Designing a minibinder against the PUA domain of a ribosomal RNA methyltransferase

A tryptophan on a beta strand is the landmark of this binding site, with a histidine, a proline and a phenylalanine close by and several basic side chains around them. The target is the PUA domain of ribosomal RNA large subunit methyltransferase I from Alteromonas mediterranea, and the binder is a helical protein of 86 residues.

Target sequence: SAQVILQPSRDKSLRRKHPWVFESAVAELKGRARIGDTVDVFDDEGDWLGRGAYSPHSKIRVRMWTFKKDESIDNGFFLR

Starting design: GISAFELMERLARLFDRAANRAERNGYSRKEIREEFRKMVKEFLSEIENEELDEKEKKKLEEYFEYLRDEFEYVGKELEKALKKQQ

The two are predicted to dock like this:
């Protein structure tokens, strides 16, 4: 999946489970994503924050649909 | 019952519509505010018959509070409307 990297200090709302990532909060898109593609969202230090739907033409650039690691990152599960 | 996440998805669609209209038409600050007021009104009418349990209502209150941090006018109007129903 493509990765959305947030600007410094723009992770607070997602850590409080607010479901929107505004375009102004995005520093970088790594990889390719089209309308409706699922992306992983990371803060500027590489901490995974969640997974959501990407909208390249919306001011709400990502609409989150999970903040749960077990739904988004299986690597941690397999290592345990 | 409808979830707070589903309601925010509906709100996102209405938000995009309002934002695109404002951008396309070059709205002034006052016109942008009025456009978003109409959007909030439409959202509230769409959910007026929805039954939210107390957990989902609390999530929605928290979402509106953080929306106020990111988009002050819209968040304030949504918070006001939700409190009025108490």

All structures here are modelled, and all effects on binding are computed from them, not measured.

The starting binder uses two helices. From helix 1, M8, L11, A12 and F15 surround the target's tryptophan, W20, while E9 forms a salt bridge with target R63 and D16 hydrogen bonds to target S58. From helix 3, Y63 and Y66 lie against target H18, L67 meets target W20, and E70 pairs with target R10. Each step edits the best design so far, called the template, and is compared with it.

Step 1. Do E70H and F71M together push the binder's affinity up or down?

Prediction: Down, by a lot. In the template, E70 of helix 3 forms a salt bridge with target R10 and rests on target F22, which binder F71 only grazes. The variant cannot be placed on the target with confidence. Histidine lacks glutamate's negative charge, a plausible cause, but the two edits are not tested apart.

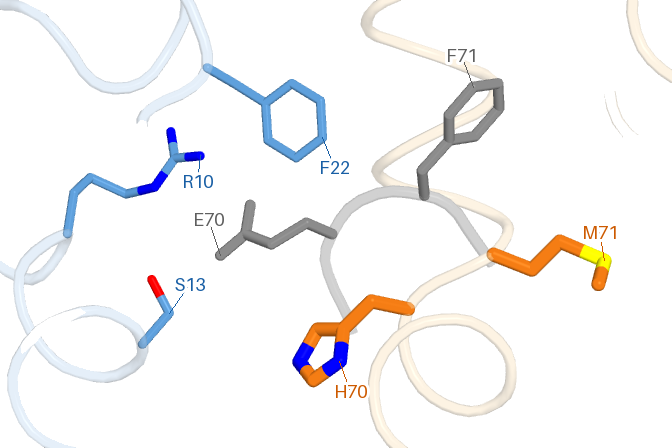
E70H and F71M laid onto the earlier pose near target R10, S13 and F22, with old side chains gray, new ones orange and target residues blue. These views use one predicted model apiece and draw its polar contacts as dashes; some don't hold up in repeat predictions, and the text doesn't count them.

Step 2. Is the F43Y variant worth synthesizing if the goal is tighter binding?

Prediction: No, it probably binds worse. F43 sits in helix 2 and has no lasting contact with the target, yet the variant's binding position is uncertain. Contacts do not explain this; the added hydroxyl might disturb the binder's own packing.

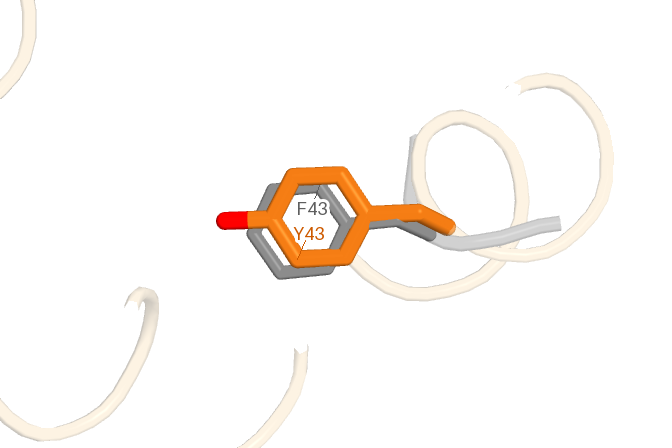
F43Y, with no target residue near enough to draw.

Step 3. Is binding preserved, improved or reduced following E9A and Y66D?

Prediction: Greatly reduced. Binder E9 pairs with target R63, while binder Y66 hydrogen bonds to target R16 and lies against both R16 and H18. No reliable arrangement emerges for the variant. Alanine cannot form a salt bridge and aspartate has no ring to pack with, so either edit could be responsible.

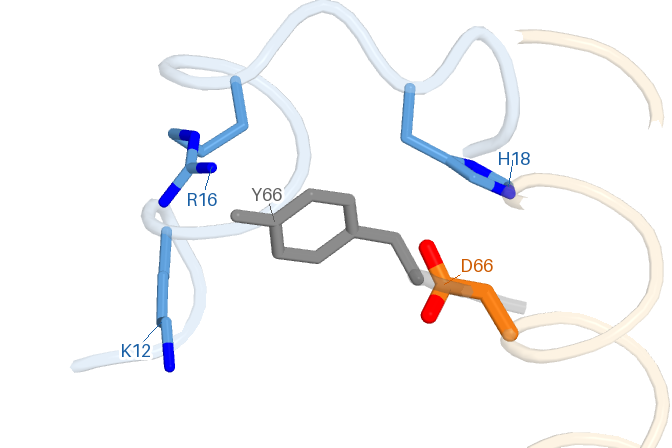
Y66D laid onto the earlier pose, near target K12, R16 and H18.

Step 4. Which way do Y66L and L67H move affinity?

Prediction: Sharply down. These neighbours in helix 3 cover target R16, H18 and W20 in the template, and the variant has no dependable placement. Leucine gives up the hydroxyl of Y66, and histidine brings a polar ring to where L67 meets the tryptophan. Either may be costly, and the starting design remains the template.

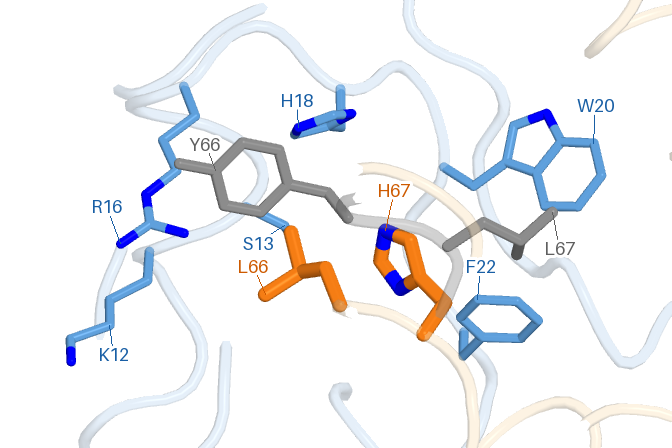
Y66L and L67H among target K12, S13, R16, H18, W20 and F22.

Step 5. Is A4L worth making for a tighter binder?

Prediction: Yes, likely worth it. Neither alanine nor leucine at this early position in helix 1 holds a contact with the target, but the interface shifts elsewhere. Binder F15 trades target W20 for F22, and binder D16 adds packing against target S58 and a hydrogen bond to the backbone of target K59. Binder F5 leaves target P19, and binder Y63 loses its backbone hydrogen bond with target H18. The benefit seems indirect, perhaps a reseating of the helix. A4L joins the template.

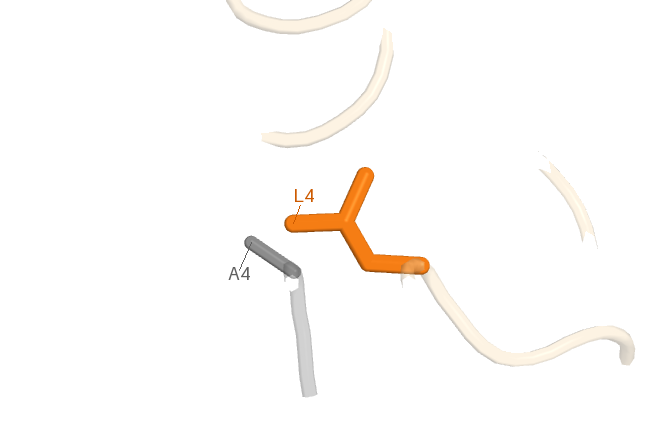
A4L, with no target residue within drawing range.

Step 6. Does Y63S leave binding preserved, improved or reduced?

Prediction: Greatly improved. The tyrosine in helix 3 leans on target H18 and P19, whereas serine hydrogen bonds to H18 and touches target W20. Binder K59 and E70 gain hydrogen bonds to the target backbone at K17 and S24 respectively, although binder A12 comes off W20. A smaller side chain may let the helix settle closer along its length. Y63S is carried forward.

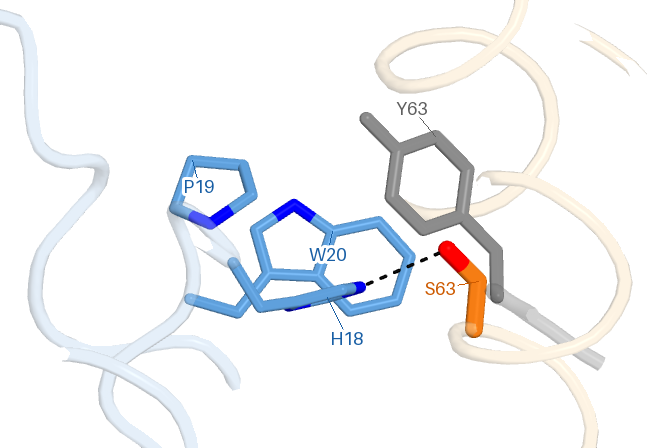
Y63S beside target H18, P19 and W20.

Step 7. Does F64L push affinity up or down?

Prediction: Neither direction, it seems. Although it is next to S63 in helix 3, position 64 makes no consistent target contact with either hydrophobic side chain. The template keeps F64.

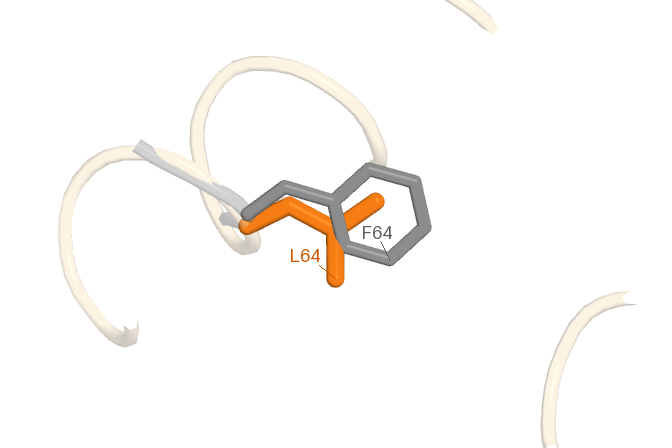
F64L, with the old binder laid onto the new pose and no target residue near enough to show.

Step 8. Would E9P be worth synthesizing for tighter binding?

Prediction: No, it probably binds far worse. Proline loses the salt bridge and packing that E9 makes with target R63, and both hydrogen bonds to the target backbone gained in step 6 disappear. Proline also lacks the amide hydrogen that a helix relies on, so distortion of helix 1 may add to the loss of charge.

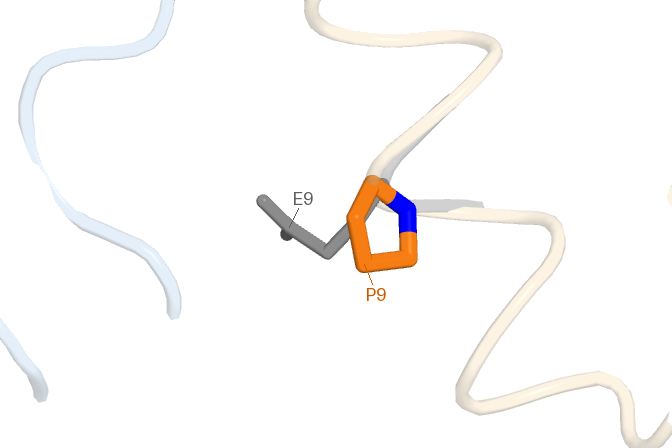
E9P, with the old binder laid onto the new pose and no target residue in drawing range.

Step 9. Is binding preserved, improved or reduced after L67N and E70R?

Prediction: Greatly reduced. In the template, L67 nestles against target W20 and F22, while E70 touches F22 and hydrogen bonds to both the side chain and backbone of target S24. The variant yields no trustworthy complex. A polar amide facing aromatic rings and a positive charge near target R10 both look unfavorable, though their shares are unknown.

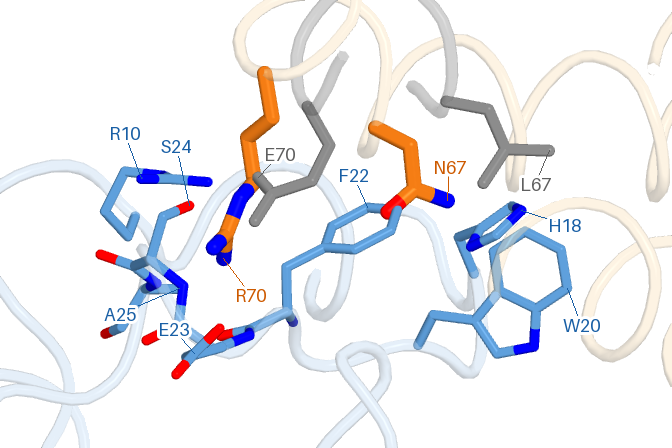
L67N and E70R laid onto the earlier pose, near target residues including R10, W20, F22 and S24.

Step 10. Would you expect E70S to raise or lower affinity?

Prediction: Lower it, markedly. Serine still touches target F22 but makes neither hydrogen bond to target S24. Binder A12 regains target W20, apparently without making up the difference. This single edit suggests that position 70 needs the reach of glutamate, its charge, or both.

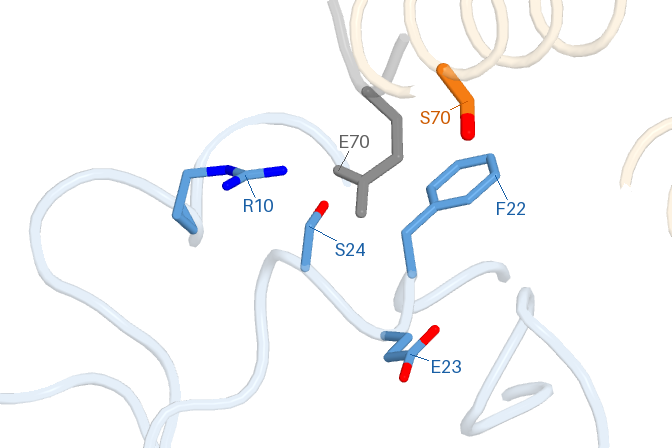
E70S with target R10, F22, E23 and S24.

Step 11. Is a variant with F15Y and S63Y worth making for tighter binding?

Prediction: No, it probably binds far worse. Binder Y15 meets target F22, K59 and I60 just as F15 does. Binder Y63 returns to target H18 and P19, giving up serine's hydrogen bond, and the bonds to the target backbone at K17 and S24 vanish. Because this reverses step 6, S63Y is the natural suspect, but a cost from F15Y cannot be excluded.

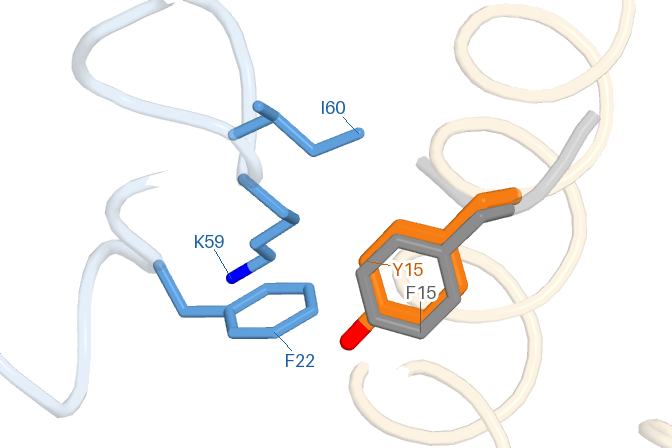
F15Y near target F22, K59 and I60, with the old binder laid onto the new pose.

Step 12. Following E62F and Y66V, is binding preserved, improved or reduced?

Prediction: Improved. In helix 3, E62 only brushes target H18, whereas F62 lies against both H18 and R16, whose flat groups suit an aromatic ring. V66 keeps the tyrosine's contacts with target H18 and F22 but lets go of target S13. Binder E65 gains a salt bridge with target R16, and binder Y73 reaches target R10. Binder S63 shifts its packing from target W20 to H18, and E70 loses its bond to the backbone of target S24. The gain belongs to the pair, and both edits enter the template.

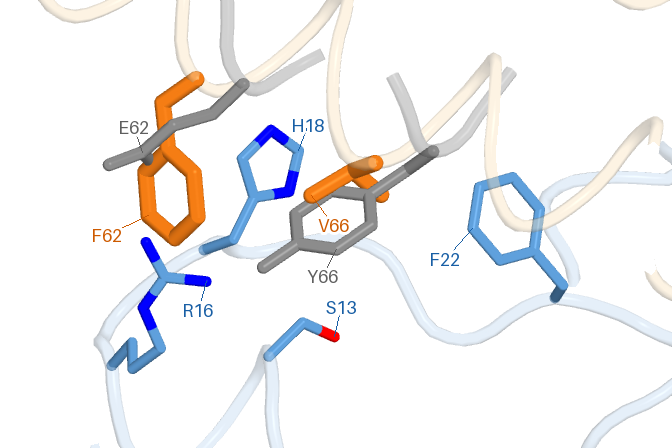
E62F and Y66V against target S13, R16, H18 and F22.

Step 13. Does A12Y send affinity up or down?

Prediction: Far down. A12 in helix 1 lies just within reach of target W20, I60 and R63. Tyrosine hydrogen bonds to target S58 and presses on I60 and R63, while binder E9 loses its packing with R63. Despite the new contacts, the large ring may crowd a space better suited to alanine.

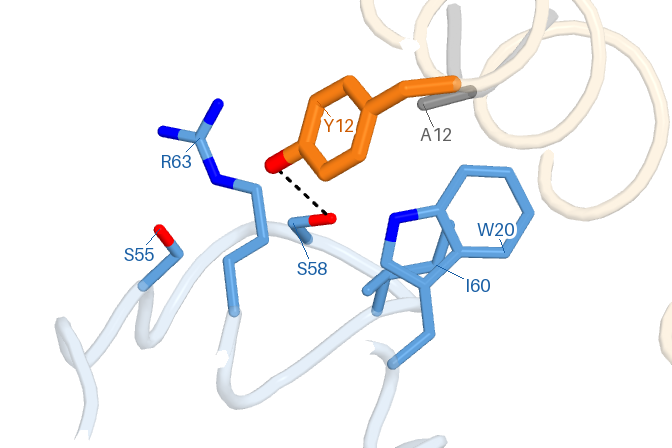
A12Y among target W20, S55, S58, I60 and R63.

Step 14. Is E65D worth synthesizing to tighten binding?

Prediction: Probably not; binding looks unchanged. Aspartate is one carbon shorter than glutamate and loses the salt bridge from helix 3 to target R16. That bridge seems to contribute little, perhaps because water competes for both charges. The template keeps E65.

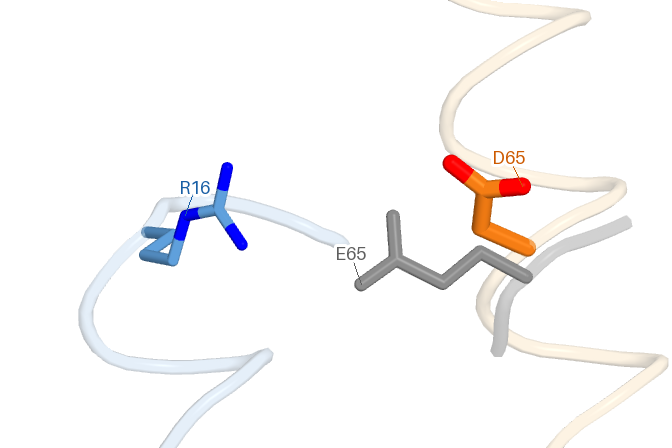
E65D near target R16.

Step 15. Is binding preserved, improved or reduced with M8S?

Prediction: Preserved. M8 in helix 1 covers target P19 and W20, while serine hardly reaches W20, and binder S63 also stops packing against target H18. The contacts do not explain why these losses cost so little. M8 stays in the template.

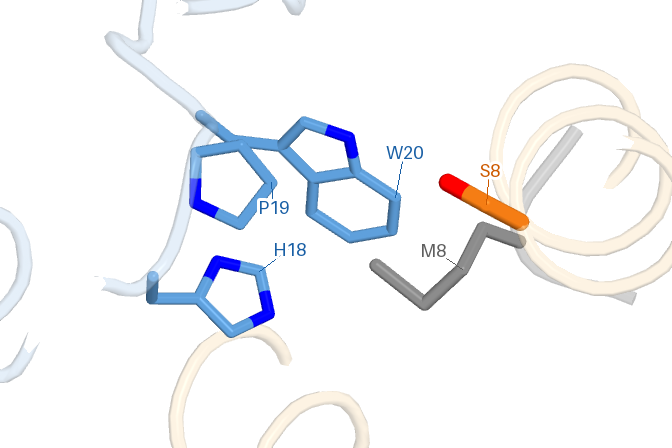
M8S near target H18, P19 and W20.

Step 16. Which way does A19M push affinity?

Prediction: Neither way, it seems. Alanine and methionine at this position in helix 1 both rest against target K59, and the longer side chain finds no new partner. The edit is not kept.

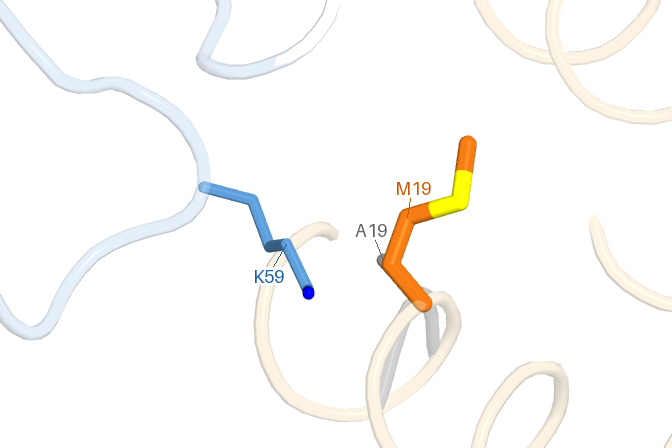
A19M beside target K59.

Step 17. Is the binder edit K59W worth making for tighter binding?

Prediction: Probably not; binding looks about the same. The lysine in helix 3 skims target K17 and P19. Tryptophan meets target H18, F77 and F78 and hydrogen bonds to the backbone of F78, while binder L4 and K55 pick up target F78 and L79 respectively. Most of these partners lie at the end of the target chain, which may be too mobile to give much support. The template is unchanged.

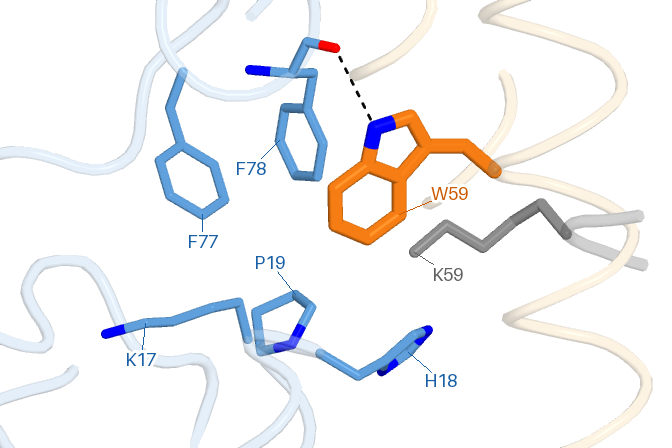
Binder K59W with target K17, H18, P19, F77 and F78.

Step 18. Is binding preserved, improved or reduced following the binder edit N20W?

Prediction: Preserved. The asparagine in helix 1 scarcely meets target K59, whereas tryptophan lies against it and hydrogen bonds to the backbone of target H57. Binder E23 also comes close to target E23, and repulsion between them may offset the gains. The edit is not carried forward.

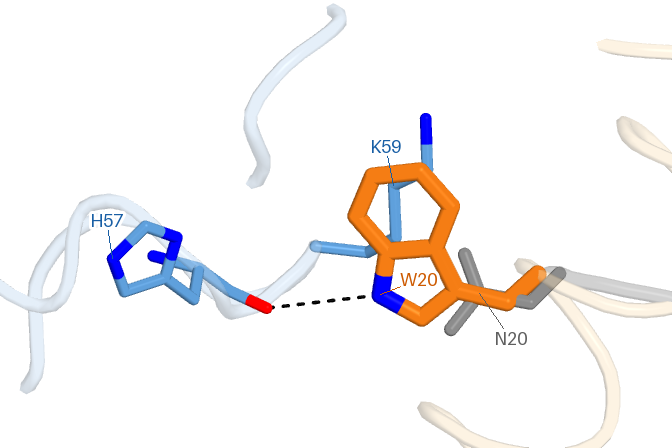
Binder N20W beside target H57 and K59.

The best design overall is the template from step 12, carrying A4L, E62F, Y63S and Y66V. It is predicted to bind far better than the starting design, and its interface is modelled with confidence.

Final design: GISLFELMERLARLFDRAANRAERNGYSRKEIREEFRKMVKEFLSEIENEELDEKEKKKLEFSFEVLRDEFEYVGKELEKALKKQQ

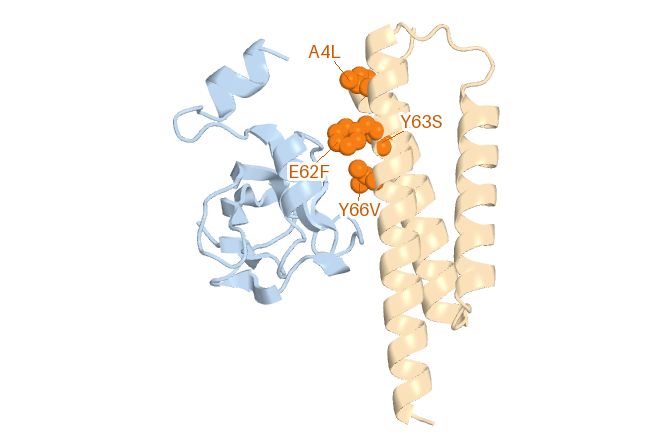
The whole final complex, with the target pale blue, the binder pale orange and the side chains changed by A4L, E62F, Y63S and Y66V as orange spheres.

For this target, the predictions favor hydrophobic cover over W20 and F22, supplied by binder L11, F15, V66 and L67, with acidic side chains around it. Glutamate at binder position 70 is the best supported of these, meeting target R10, F22 and S24. Binder E9 pairs with target R63 and also looks worth keeping, although its replacements involve either proline or a second edit. Binder D16 bonds to target S58 and K59 but is never edited.

Near target H18, the predictions favor a small hydrogen-bonding serine at binder position 63, along with the pairing of an aromatic residue at 62 and valine at 66. They also prefer leucine to alanine at 4 and phenylalanine to tyrosine at 43, both without direct contact. They argue against a bulky ring at 12, proline at 9, tyrosine at 63 and loss of the glutamate at 70, and, on the evidence of paired edits only, against polar residues at 67. Larger side chains at binder positions 19, 20 and 59 bring no predicted gain, even when they add contacts.